# Reshaping a nanobody against ribonuclease VapC

Our target was ribonuclease VapC from Truepera sp.

Target sequence: MPKRYLLDTDLLIAAFRVNRKAVSFMAGLTGDQLVCSTVTYIEVAAGEFRRDPRRDQTLRDMFQGFTLVPLSEEIAKRAGREVVRIGSAVAKLRSGDLAIGATALVERRTLVTRNVKHFALIPGLKIEDWSE

Starting nanobody, numbered sequentially along the chain: QVQLVESGGGLVQPGGSLRLSCAASGFTFDIDHMGWYRQAPGKQRELVARFYFRGSTDYADSVKGRFTISGDNAKNTVYLQMNSLKPEDTAVYYCNAVFLRLGDDPLAFFYWGQGTQVTVSS

Folding the sequences together gives this model.
């Protein structure tokens, strides 16, 4: 069976911006591996709206075929548990990283990201670096 | 909404041939490339062939000389001619397409088909 992935923001931005390594990684995925958090959607959408507020259709086209995992009560609760488990080091996580990591844990998916050191703070999270 | 429609899969005996088609529709951007990937049971998806509309083709080593990818830009379609088929070619074959919005703000878009089964058995 193909690996179950959750695709982080850095991969998607790089791929959408025609970074050839990111494009190659994305092209090798199956449709059921096109999965990301709605938190990643926020981050991508902010970038698009910063360029042009009329990017609604563009965003729909960019995410066609993706499964967007909402920040559910279950995922939010898991994120809360991880805050306690990580302790003071949680301050080193970027905005949204905890929610994305908790999404991957609840969904039992390997997170695909270049931001390995930050996400490694989250216990039990499987991480694959798309840039290597 | 962009759609990729694969066709041409089926059951064939070793040494036989099949021709797969993938037609893209519902888009307003330029296609950069289309490709075929395959996934056998219990294996990872692998590239079979890739067709760049402005240039080159790529093939997996295991299919070179047996498979040919070609494109019809007017129909937004790629074809995979598969000759001298072997049991190890048995897989679900997936079409994908990468589209570019050109200009001062270039952007890539990614689409995958649902797959078509190819089975090579005696």

Every structure and outcome you will meet here was predicted by computer, and none was measured.

## Step 1: Y111I

Following Y111I, the complex was predicted to be less stable. In the binder's CDR3 loop, Tyr111 had rested against target Gln64. Isoleucine still reached that residue, but perhaps offered a poorer surface than the flat ring. Binder Arg45 also lost its hydrogen bond to the backbone of target Leu29. The starting design remained our baseline.

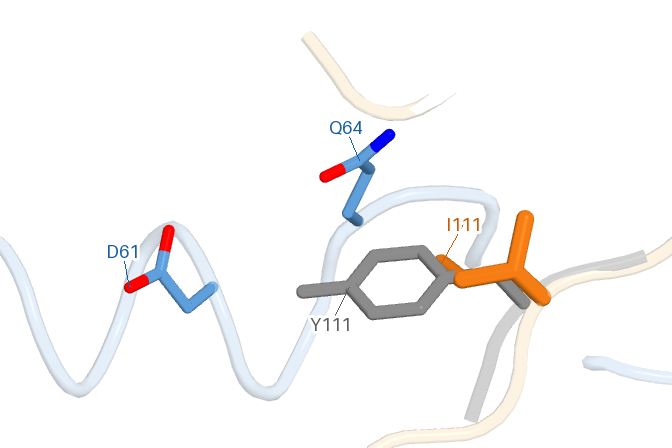
Y111I beside target Asp61 and Gln64, with the old side chain gray, the new one orange and target residues blue. Throughout, dashed lines are the polar contacts of just the one model drawn; the text counts only contacts that most of the models share.

## Step 2: R54D

When R54D was made, predicted binding stayed about where it was. This reversed a charge in CDR2, but neither side chain kept in contact with the target, which probably explains the indifference. Binder Tyr37 gained a hydrogen bond to the backbone of target Ala27 without evident benefit, and the baseline stood.

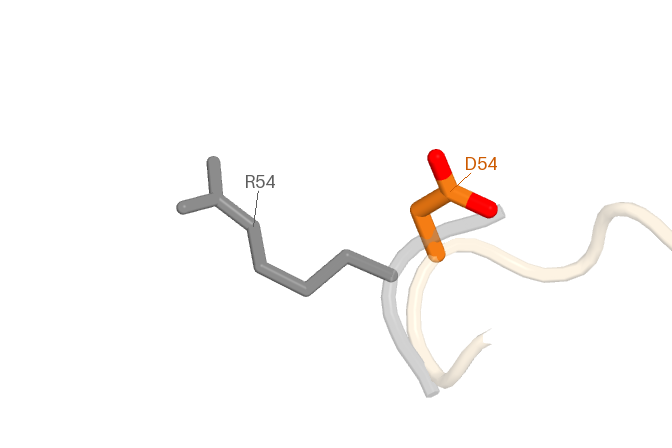
R54D, with no target residue close enough to draw.

## Step 3: H33F+F109P

The binder with H33F+F109P was expected to bind far less avidly than the baseline. His33 in CDR1 had only grazed target Val23, while Phe109 in CDR3 lay against target Asp61 and Met62. The variant could not be placed reliably. Proline restricts the backbone and may have distorted CDR3, though we cannot separate the two replacements. Neither was kept.

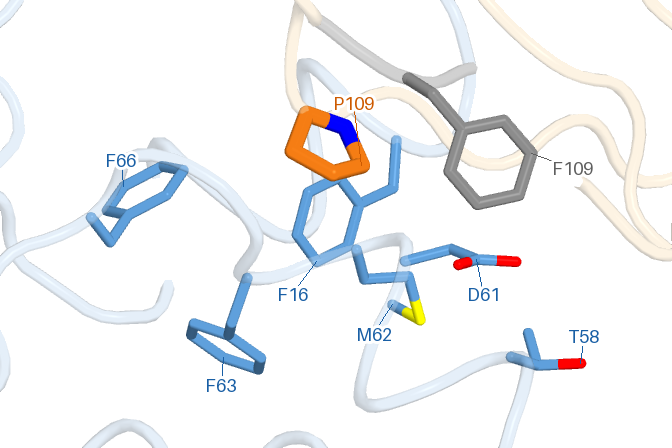
F109P among target residues including Phe16, Asp61 and Met62.

## Step 4: F29V+L100P

Next came F29V+L100P, and the predicted outcome for binding was a steep decline. Binder Phe29 had brushed target Asp61, and binder Leu100 had made a hydrophobic contact with target Val18. No trustworthy arrangement emerged afterward. The smaller valine might have unsettled CDR1, or proline might have bent CDR3. The pair was dropped.

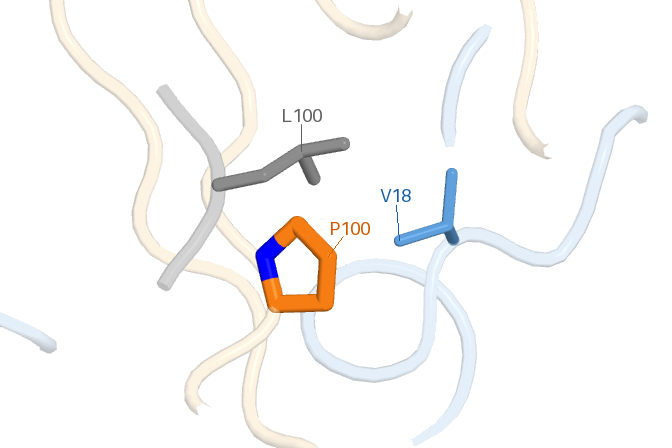
L100P beside target Val18.

## Step 5: N96I+F109L

Where N96I+F109L was made, modelled affinity climbed. Binder Asn96 had hydrogen-bonded to the backbone of target Ala27, which the nonpolar isoleucine merely brushed. Leu109 kept the phenylalanine's contacts with target Asp61 and Met62, so a ring seemed unnecessary there.

In the framework, Gln44 settled against target Pro2 and hydrogen-bonded to the backbone of target Lys3. Meanwhile, binder Val2 lost its backbone bond to target Gln64, and binder Trp112 its packing against target Leu29. We cannot credit either replacement alone; both entered the baseline.

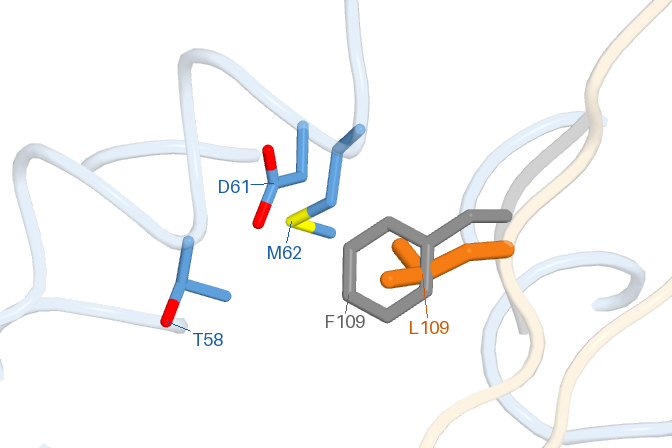
F109L beside target Thr58, Asp61 and Met62.

## Step 6: F110W

Under F110W, predicted affinity fell sharply. Consider where binder Phe110 sat: among target Ala15, Phe16, Val23 and Met26, all hydrophobic. With tryptophan, the binder found no convincing position. Its larger double ring probably did not fit a space that suited phenylalanine, and Phe110 stayed.

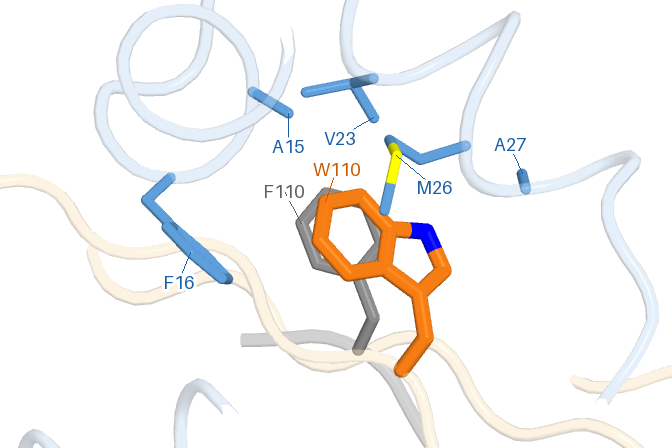
F110W among target Ala15, Phe16, Val23, Met26 and Ala27.

## Step 7: L109D

Following L109D, the modelled complex was far less stable, and its geometry became uncertain. Both phenylalanine and leucine had offered a nonpolar surface to target Asp61 and Met62. Aspartate would put a negative charge beside another carboxylate and a greasy methionine, a likely mismatch on both sides. The baseline kept leucine.

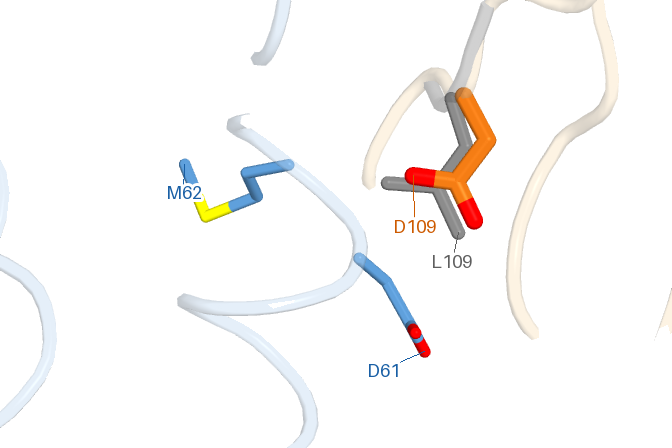
L109D beside target Asp61 and Met62.

## Step 8: F110H

With F110H in the binder, computed binding went down steeply, and no dependable placement remained. Histidine is aromatic, but smaller and more polar than phenylalanine, and presumably suited the hydrophobic patch around target Phe16 and Met26 poorly. Together with tryptophan, it suggested that a ring alone was not enough: size and polarity mattered too. Phe110 was retained.

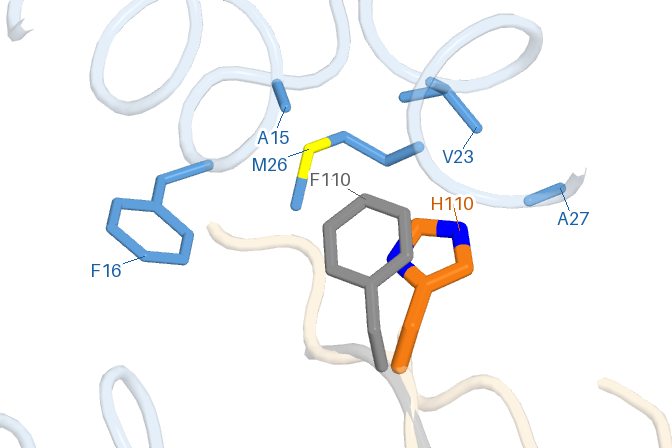
F110H among target Ala15, Phe16, Val23, Met26 and Ala27.

## Step 9: D105Y+P106G

The binder carrying D105Y+P106G was expected to bind less avidly than the baseline. In CDR3, Asp105 had formed salt bridges with target Arg17, Arg51 and Arg55, despite lying near the like-charged target Glu48. Tyrosine instead leaned on those arginines and hydrogen-bonded to Glu48 and Arg55.

Binder Pro106 had made a backbone hydrogen bond to target Arg17, whereas glycine only skimmed that stretch. Lost charge pairing or a floppier loop could have been responsible, and both replacements were discarded.

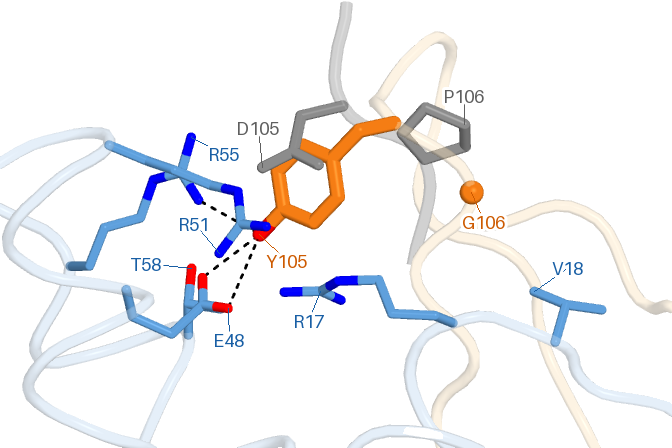
D105Y+P106G near target Arg17, Val18, Glu48, Arg51 and Arg55.

## Step 10: D32I+A108V

The binder then received D32I+A108V, and the result was a large decline in predicted binding. In CDR1, Asp32 had formed a salt bridge with target Arg20; isoleucine made no lasting contact. Val108 preserved alanine's backbone hydrogen bond and packing with target Phe16 and also reached target Val18, but binder Leu100 lost its own contact there. The missing bridge, crowding by valine, or both may have hurt. The baseline was unchanged.

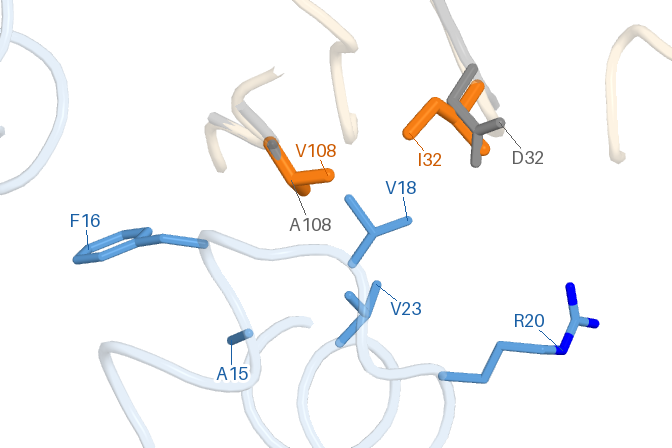
D32I+A108V near target Phe16, Val18, Arg20 and Val23.

## Step 11: L100T+R101Q

Where L100T+R101Q was made, computed affinity dropped a long way. Binder Leu100 had covered target Val18, and binder Arg101 had hydrogen-bonded to target Thr58 while close to the positive target Arg55. The variant's placement was too uncertain to read. Glutamine would remove that repulsion, but any relief was apparently outweighed, perhaps because the short, polar threonine covered Val18 poorly. Neither went forward.

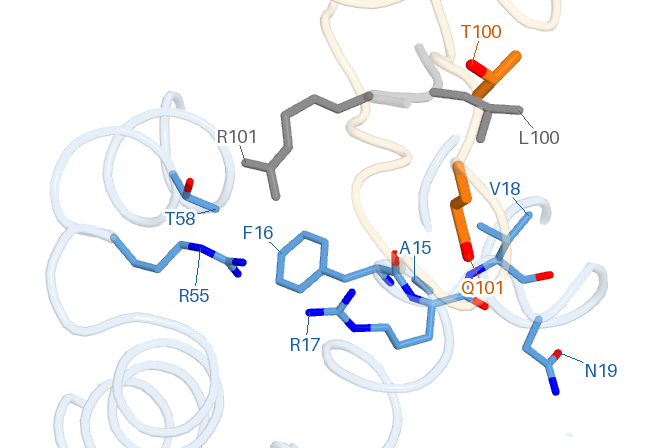
L100T+R101Q laid onto the earlier design's pose, near target Val18, Arg55 and Thr58.

## Step 12: T28D

Under T28D, predicted affinity went up. Yet neither threonine nor aspartate at this CDR1 position made a consistent contact with the target. Elsewhere, binder Asp105 no longer sat close to target Glu48, which may have eased repulsion, but the contacts do not show how the replacement would cause that. Asp28 joined the baseline.

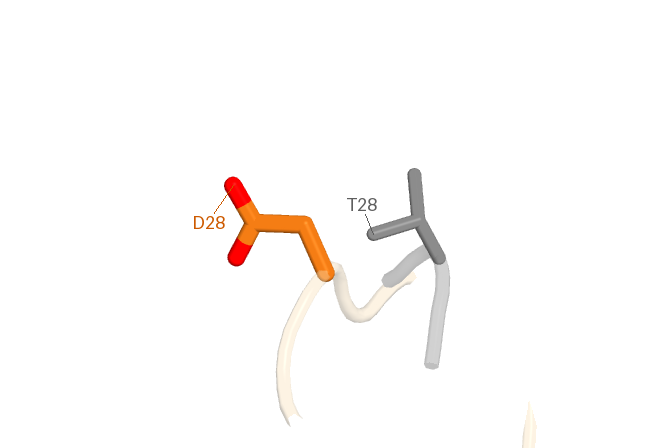
T28D, with no target residue near enough to show.

## Step 13: D32P

Following D32P, the complex was computed to be much less stable. The salt bridge to target Arg20 disappeared. Binder Gln44 also let go of target Pro2 and Lys3, and binder Arg50 lost a hydrogen bond to target Ser24. Both variants lacking Asp32 had now fared badly, pointing to the bridge, although proline may also have reshaped CDR1. Asp32 stayed.

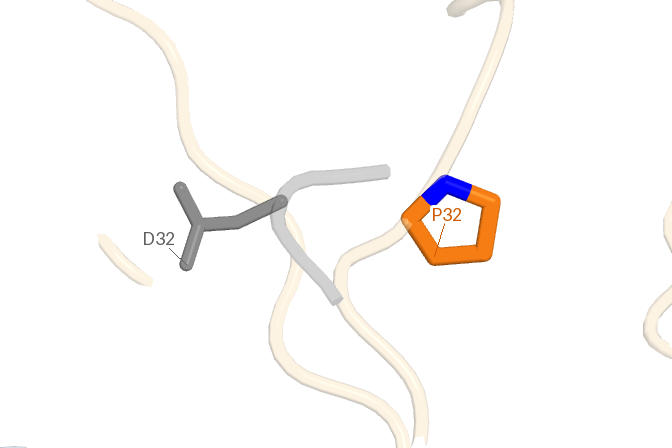
D32P, with the old binder laid onto the new pose and no target residue close enough to draw.

## Step 14: L107D+Y111H

When L107D+Y111H was made, predicted binding plunged. Binder Leu107 had nestled against target Phe16 and Met62, and binder Tyr111 against target Gln64; the variant had no credible docking position. Burying aspartate against hydrophobic residues would be costly, but replacing Tyr111 had already hurt once, so either could have contributed. Both were set aside.

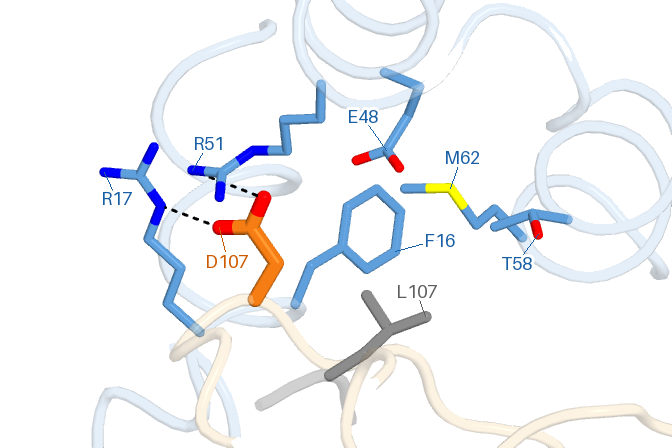
L107D among target residues including Phe16, Arg51 and Met62.

## Step 15: R101K

The binder with R101K was expected to bind more avidly than the baseline. Lysine kept the hydrogen bond to target Thr58 without the close approach to target Arg55, plausibly reducing repulsion while remaining positive. The gain came even though binder Asp105 lost its salt bridge to that arginine and binder Arg45 stopped packing against target Leu29. Lys101 was carried forward.

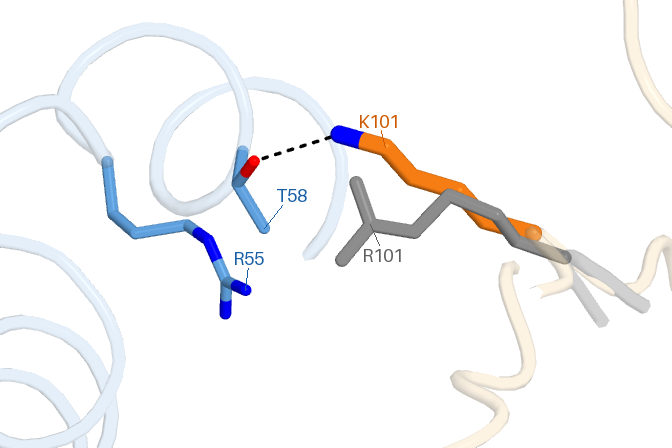
R101K beside target Arg55 and Thr58.

## Step 16: D30I+D105G

The change here was D30I+D105G, and the predicted outcome for binding was an improvement. Binder position 30 had no persistent target contact before or after. Binder Asp105 gave up a backbone hydrogen bond to target Arg17 and a salt bridge to target Arg51, leaving glycine just grazing Arg17.

But notice its neighbours. Asp104 took up Arg51 through a salt bridge and a backbone hydrogen bond, while Pro106 exchanged its bond to Arg17 for packing against target Val18. Glycine may have let the loop resettle, though its contribution was not isolated. Both replacements were kept.

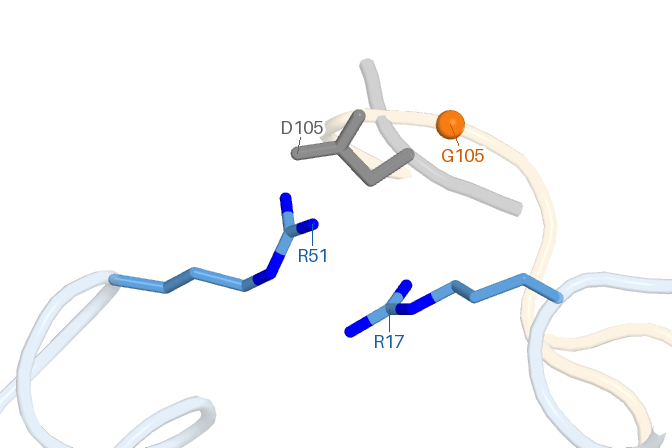
D105G beside target Arg17 and Arg51.

## What this target wants from a binder

The best design carried T28D+D30I+N96I+R101K+D105G+F109L. It was predicted to bind far better than the start, with a confidently modelled interface.

Final sequence: QVQLVESGGGLVQPGGSLRLSCAASGFDFIIDHMGWYRQAPGKQRELVARFYFRGSTDYADSVKGRFTISGDNAKNTVYLQMNSLKPEDTAVYYCIAVFLKLGDGPLALFYWGQGTQVTVSS

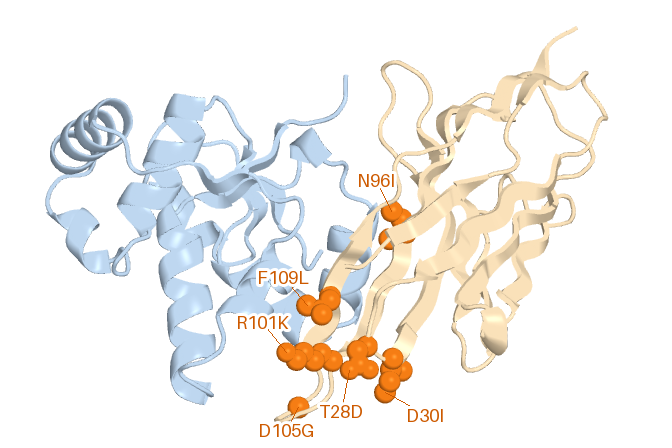
The final complex, with the target pale blue, the binder pale orange and side chains that differ from the start as orange spheres.

So what did the predictions favor? At the centre was a hydrophobic CDR3. Phe110 sat among target Ala15, Phe16, Val23 and Met26, and neither alternative ring could stand in for it. Leu107 and Leu109 shared target Met62, Leu100 covered target Val18, and the small Ala108 bonded backbone to backbone with target Phe16. Tyrosine was preferred to isoleucine at binder position 111, against target Gln64.

Around that centre, the predictions favored matched polar partners: binder Asp32 for target Arg20, binder Asp104 for target Arg51, and lysine over arginine at 101 for target Thr58. Framework residues Tyr37, Arg45 and Trp112 lay along the target around Ala27 to Thr30, while binder Gly42 and Gln44 held its N-terminus, although none of these was varied.

The predictions argued against a negative charge at binder position 109, a larger or more polar ring at 110, and losing Asp32. Less certainly, since these came in pairs, they also argued against proline at 100 or 109 and polar replacements for Leu100 or Leu107.